# A minibinder interface with F0F1 ATP synthase subunit delta

The starting design was a three-helix minibinder of 64 residues that laid its second and third helices against a largely helical surface of the F0F1 ATP synthase subunit delta from Streptococcus. All structures and outcomes described here were computed, and none was verified by measurement.

Target sequence: MEANRYEQALSYSQRLVREARTSGNLASFFKEVGQVLSVFDQQHLEKFFANNTIPEKDKENILHLFQQEVSPILATFFDQIILKKEYDLVYVSLAEVVHHSQAAMGQYDMKVSTVVPLTSSQKLQLIAKTEGLLGLKVRRVIEEIKPEILGGFIVEVNHKVIDASVRHQLQNVQNEMK

Starting binder sequence: MTYEELKELMLEIFREFLKENASLEPKERRITLLGGLKHFYMKVGPGDPMVMSDVIEVFEELKN

Predicted starting complex, target first:
């Protein structure tokens, strides 16, 4: 399912950027989307909208309140979400808008998953390696602690994944022993 | 606690919340308020129409 849902979110994000560009408000729109996402992150609105135990009317009411405070471009997008009841796509669609802005600047956020926090030296080395390997510039590192990878790291940047985790290595050994 | 008492408590809490965020631009402050009100809804009574009605009413009162 996630690939079809992601494609739909990508479609929404492309339309949003196109509409913002046509209106001559692209930079302002990117700033606005960033502000909305910051609130979503701080107050866990991604999980709220994806939670099937929350009544759809309550999701609609909350999104209507946001709609009053945003540009007509975002307001129209929220209308489409409400009409189709696609509340789980709100966050990911807006996140893809931010990704579009990062691509235009050639600078990307790098997400790193580890079992324990990286030292500053380790971050710098990983940044340099990733930039060289992928031919891009890293703007900042977003760390996530994931004990389930058992060790090593996973890097995500510009939709590319480098999985150097112990979990991944064990899966490779299992597959080779078939 | 009565319905009116709950609403007054919510207003007091979110007036203080707005003071903590007074340095934000007006639109940014209002969307920050909405995030806080959604959090309050989740803590007090998710799925309760009266709590949602209060969230809406408090937002309309405080956004100005």
């Amino acid at each position: 399912m996630e690939a079809n849902r992601y494609e739909q979110a990508l479609s929404y994000s492309q339309r949003l950027v196109r509409e913002a560009r046509t209106s001559g408000n692209l930079a302002s729109f990117f700033k606005e989307v960033g502000q909305v996402l910051s609130v979503f992150d701080q107050q866990h609105l991604e999980k709220f909208f994806a939670n099937n135990t929350i009544p759809e009317k309550d999701k609609e009411n909350i999104l209507h309140l946001f709609q009053q405070e945003v540009s007509p471009i975002l307001a129209t997008f929220f209308d489409q979400i409400i009409l189709k009841k696609e509340y789980d796509l709100v966050y990911v669609s807006l996140a893809e808008v931010v990704h579009h802005s990062q691509a235009a600047m050639g600078q990307y956020d790098m997400k790193v998953s580890t079992v324990v926090p990286l030292t500053s030296s380790q971050k710098l080395q990983l940044i340099a390696k990733t930039e060289g390997l992928l031919g891009l510039k890293v703007r900042r590192v977003i760390e996530e602690i994931k004990p389930e990878i058992l060790g090593g790291f996973i890097v995500e940047v510009n939709h590319k994944v480098i999985d150097a985790s112990v979990r991944h290595q064990l899966q490779n050994v299992q597959n080779e022993m078939k | 606690m009565t319905y009116e008492e709950l609403k007054e408590l919510m207003l007091e809490i979110f007036r203080e919340f707005l003071k903590e965020n007074a340095s934000l631009e007006p639109k940014e402050r209002r969307i920050t308020l909405l995030g806080g009100l959604k959090h309050f809804y989740m803590k007090v009574g998710p799925g309760d129409p009266m709590v949602m009605s209060d969230v809406i009413e408090v937002f309309e009162e405080l956004k100005n």

Binder helix 2 ran from target Q35, across a hydrophobic surface that included V39, L65 and F66, to F48 and I54. Helix 3 lay alongside it, following the target helix from D58 to E69. Each design carried one mutation of the current lead, initially the starting design. Mutated positions always belong to the binder.

## Helix 2 against the target

The first design carried G35Y, at a helix 2 glycine that only grazed target V39, Q43, L45 and F66. The mutation was predicted to be strongly destabilizing for binding. No reliable bound arrangement emerged. The helix probably approached the target too closely here to accommodate an aromatic ring.

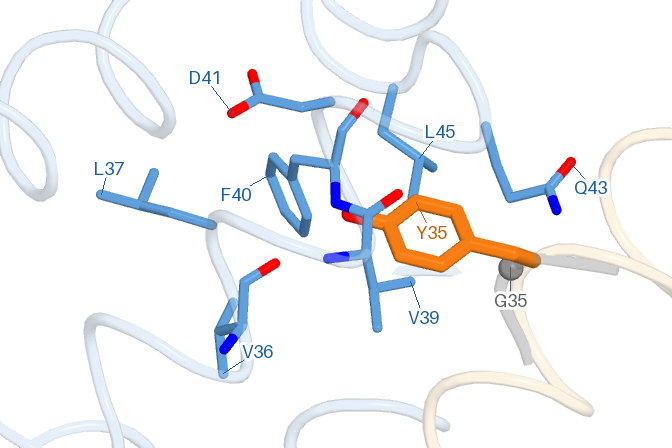
G35Y laid onto the earlier pose near target V39, Q43 and L45, with the old residue in gray, the new in orange and target residues in blue. The close-ups each come from a single predicted structure, whose polar contacts are dashed; the description keeps to bonds found in a majority of the models.

Y41H replaced a helix 2 tyrosine that rested against target F48 and D58 and hydrogen-bonded to the latter. In this variant, predicted recognition of the target was far poorer. The complex could not be modelled with confidence. The shorter histidine presumably could not both cover F48 and reach the carboxylate.

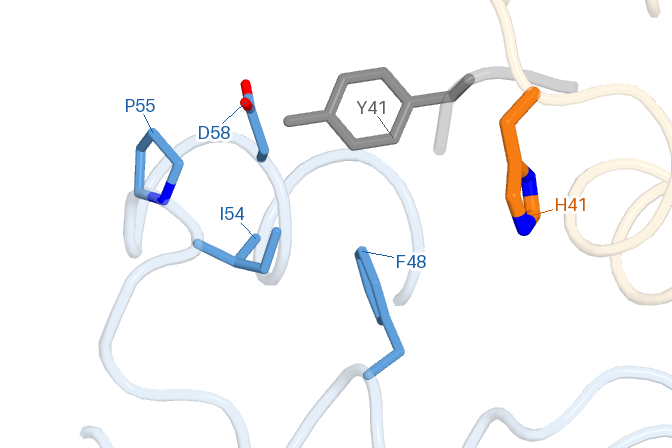
Y41H laid onto the earlier pose, beside target F48, I54, P55 and D58.

L34I altered a helix 2 leucine in contact with target L65 and F66. With this mutation, computed binding came out far stronger than for the starting design, and the variant became the current lead. Isoleucine touched the same residues, so the contacts alone did not explain the gain. Its branch, nearer the backbone, may have fitted this hydrophobic patch more snugly.

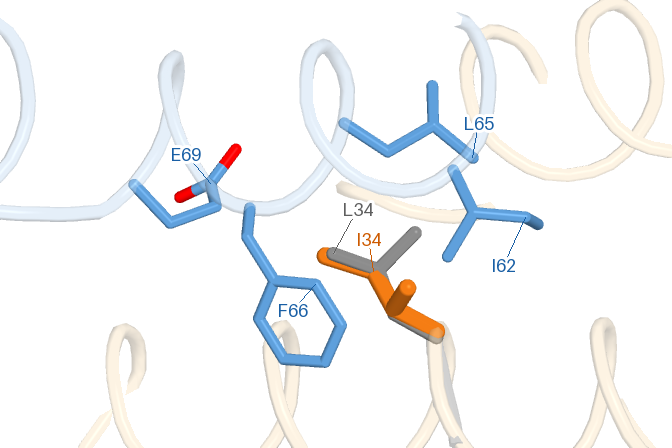
L34I with target I62, L65, F66 and E69.

## The surface shared by helices 2 and 3

On the L34I background, F59L exchanged a helix 3 phenylalanine that lay against target L65 and E69. The change rendered the modelled binder much less sticky toward the target. Its placement became uncertain. Leucine is also hydrophobic, which suggested that the site needed the reach or broad face of the ring.

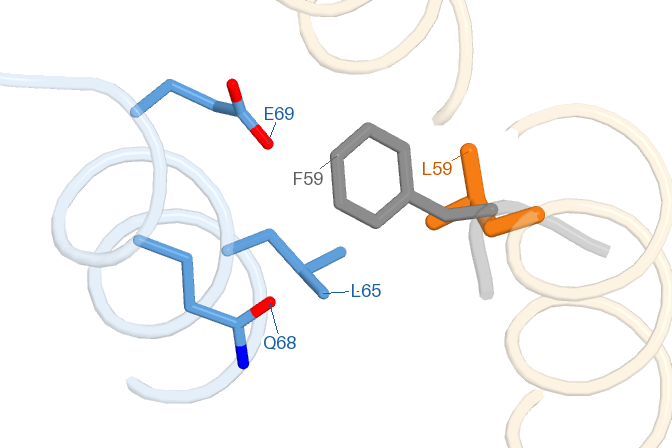
F59L with target L65, Q68 and E69.

Y41E returned to the tyrosine that contacted target F48 and hydrogen-bonded to D58. In the presence of glutamate, predicted binding appeared greatly diminished. E41 put a negative charge near target D58. Binder K38 also lost its packing against target Q43 and I62, and binder M42 against F48, although binder H39 gained a hydrogen bond to Q43. Repulsion probably contributed, but the histidine result suggested that losing tyrosine was costly in itself.

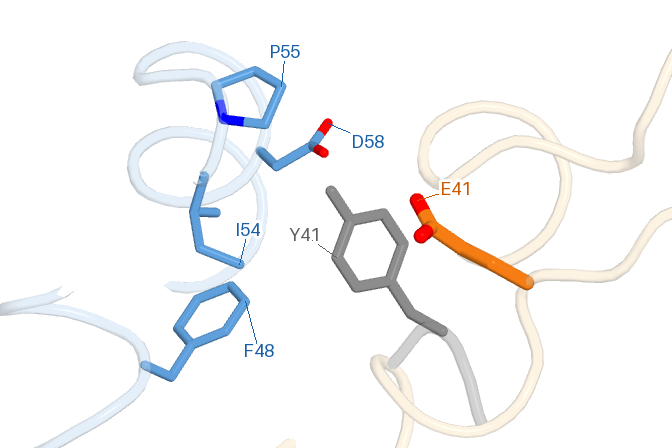
Y41E with target F48, I54, P55 and D58.

M52K changed a helix 3 methionine nestled among target D58, N61 and I62. This variant was predicted to be a far weaker binder than the current lead. No dependable model of the complex resulted. Although lysine might have paired with D58, the cost of partly burying a charge beside I62 probably outweighed any attraction.

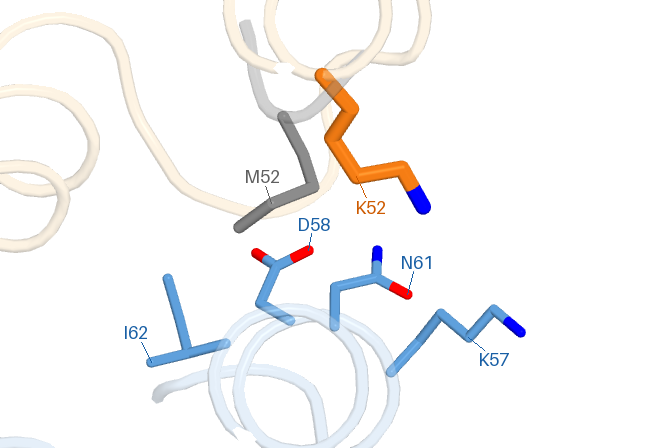
M52K with target K57, D58, N61 and I62.

I31G removed a helix 2 side chain that met target Q35, V36, V39, F66 and E69. The computed effect on binding was severely destabilizing. The binder could not be confidently positioned. Glycine likely left a hydrophobic hollow unfilled, and its flexibility may also have loosened the helix.

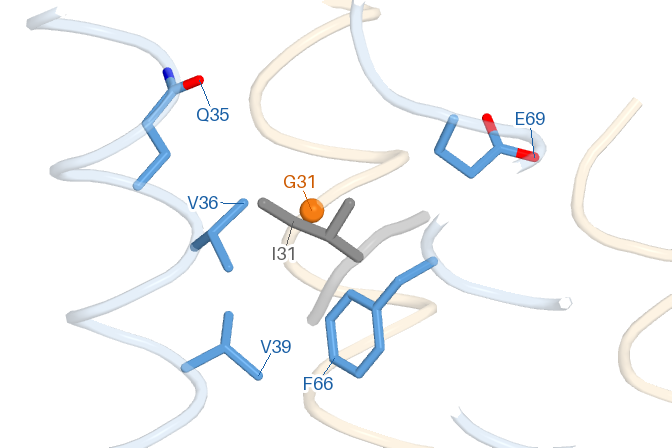
I31G laid onto the earlier pose, among target Q35, V36, V39, F66 and E69.

I56L altered a helix 3 isoleucine that, in the current lead, leaned on target N61. Predicted recognition of the target was intact but no better, and the mutation was not kept. Leucine contacted both N61 and L65, while binder K63 lost its hydrogen bond to target Q68. These small changes may have offset each other.

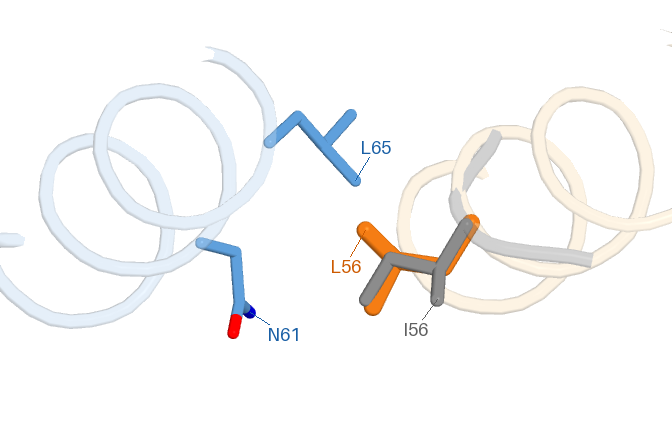
I56L with target N61 and L65.

## The rim of the interface and beyond

E28V replaced a glutamate near the start of helix 2 that, in the current lead, only brushed target Q35. With valine, computed binding came out stronger, and this design became the current lead. V28 settled against Q35, and binder E25 gained a hydrogen bond to the same glutamine. An uncharged side chain probably lay against this surface more readily than a strongly hydrated carboxylate.

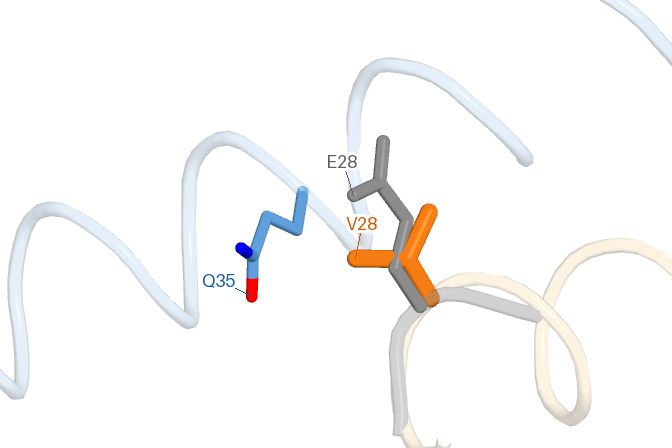
E28V beside target Q35.

V28G then removed the valine side chain resting on target Q35. This made the modelled binder less sticky toward the target, so valine stayed. Glycine made only glancing contact with Q35. The result supported a role for side-chain packing here, although glycine's poor helix propensity may also have mattered.

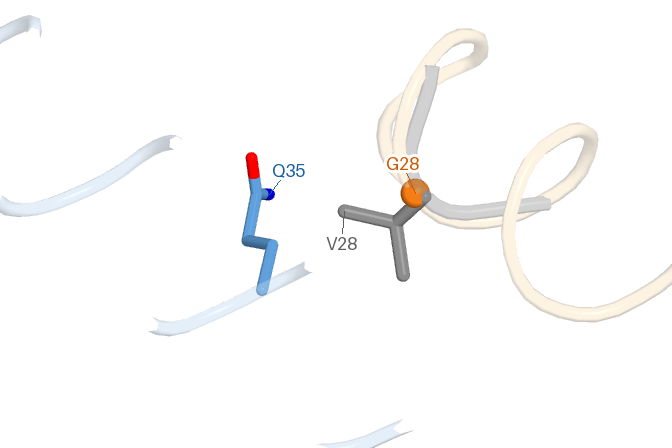
V28G beside target Q35.

D54V changed a helix 3 aspartate with no persistent target contact. In its presence, predicted binding appeared enhanced, and the mutation joined L34I and E28V in the current lead. Valine made no persistent contact either. Elsewhere, binder K27 came to rest against target E32, and binder E25 lost its hydrogen bond to Q35. The contacts offered no clear explanation, and any benefit was probably indirect, perhaps through the arrangement of the binder's helices.

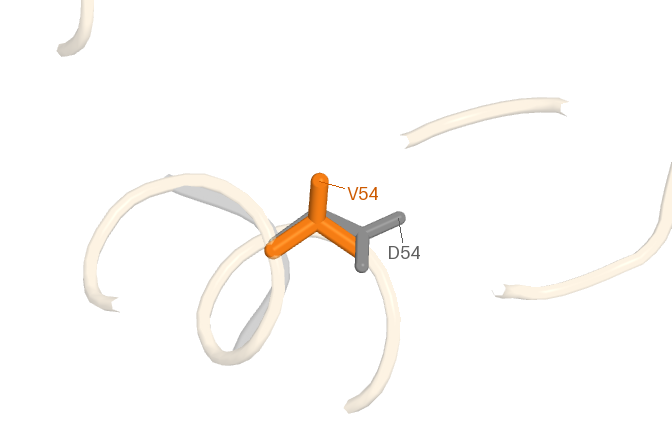
D54V, with no target residue near enough to be drawn.

G47I placed a branched side chain in the loop between helices 2 and 3, where glycine had skimmed target P55 and D58. The variant was predicted to be a far weaker binder than the current lead. I47 had no lasting contact with the target. Losing so light a touch hardly explained the result, and the loop may have needed a backbone conformation that isoleucine adopts poorly.

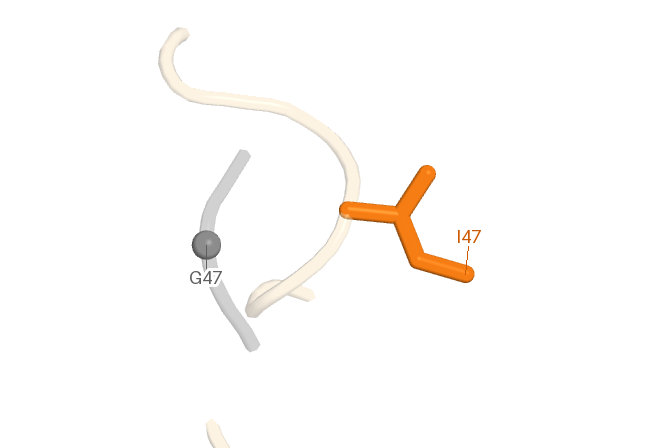
G47I, with the old binder laid onto the new pose and no target residue near enough to be drawn.

H39I exchanged a helix 2 histidine that lay just within reach of target Q43. The mutation was computed to be about neutral for binding and was not carried forward. Isoleucine packed against Q43, while hydrogen bonds formed from binder E25 to target Q35 and from binder K38 to the backbone of target H44. These peripheral additions apparently brought little net benefit.

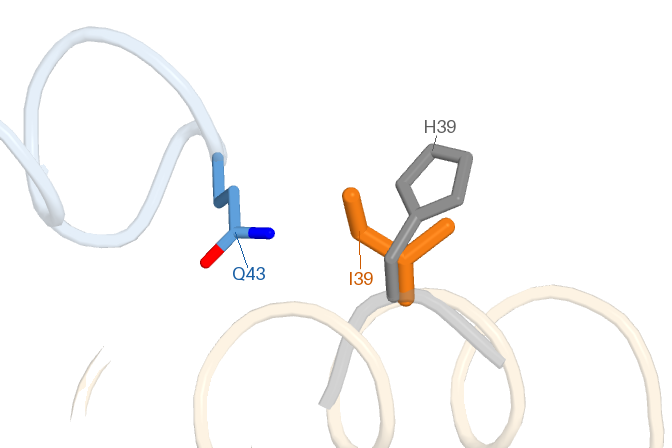
H39I beside target Q43.

V28Q put a polar, uncharged residue in place of the valine against target Q35. Predicted recognition was essentially unchanged, and valine was retained. Glutamine likewise packed against Q35. Taken with glutamate and glycine, this suggested that the position favored a neutral side chain able to lie on Q35, whether or not it was hydrophobic.

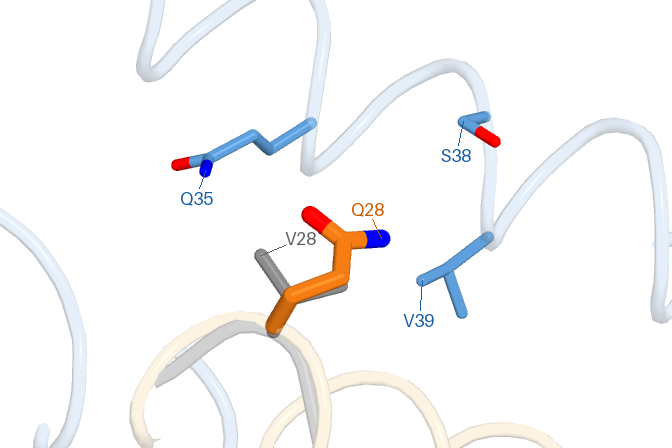
V28Q with target Q35, S38 and V39.

F17L altered a helix 1 phenylalanine that had no sustained contact with the target. With leucine, computed binding came out about equal to that of the current lead, which stayed in place. L17 also lacked sustained contact, which probably explained the tolerance. The hydrogen bond from binder E25 to target Q35 reappeared, but across the series its presence did not track the outcomes.

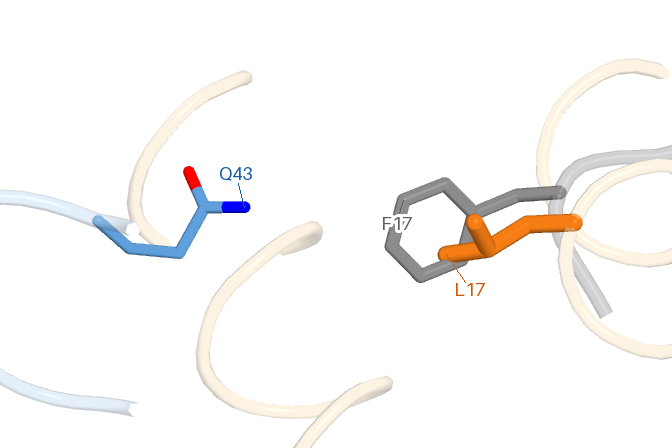
F17L with target Q43.

## The interface as a whole

The best design combined E28V, L34I and D54V. It was predicted to bind far better than the starting design, and its interface was modelled with confidence.

Final binder sequence: MTYEELKELMLEIFREFLKENASLEPKVRRITLIGGLKHFYMKVGPGDPMVMSVVIEVFEELKN

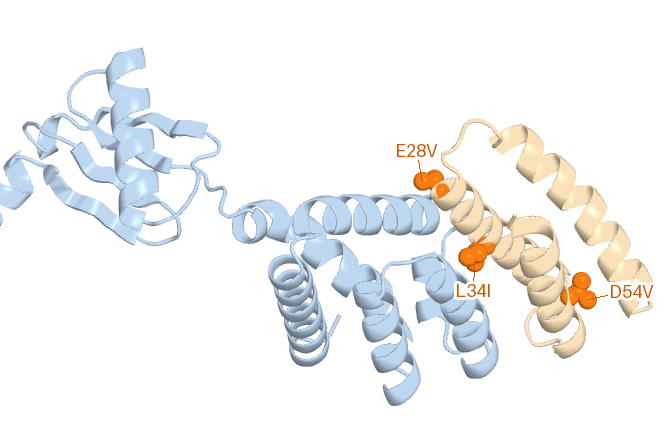
The final complex, with the target in pale blue, the binder in pale orange and side chains that differ from the start as orange spheres.

The predictions favored a closely fitted, largely hydrophobic binding face. On helix 2, this meant I31 against target V36, V39 and F66, isoleucine over leucine at 34 against L65 and F66, and a tyrosine at 41 to cover F48 and hydrogen-bond to D58. On helix 3, it meant uncharged M52 beside target I62 and aromatic F59 on L65. Binder K38 and M42 added packing around target F48, and binder E25, K27 and R30 formed salt bridges with target K31, E32 and E69, respectively, although none of these binder residues was varied.

At the rim, the predictions preferred a neutral side chain such as valine or glutamine at binder position 28. Away from the target, they preferred valine to aspartate at 54, for uncertain reasons. Positions 17, 39 and 56 tolerated the hydrophobic replacements tried. The models argued against bulk at G35 or G47, glycine at 28 or 31, histidine or glutamate at 41, lysine at 52, and trading the ring at 59 for leucine.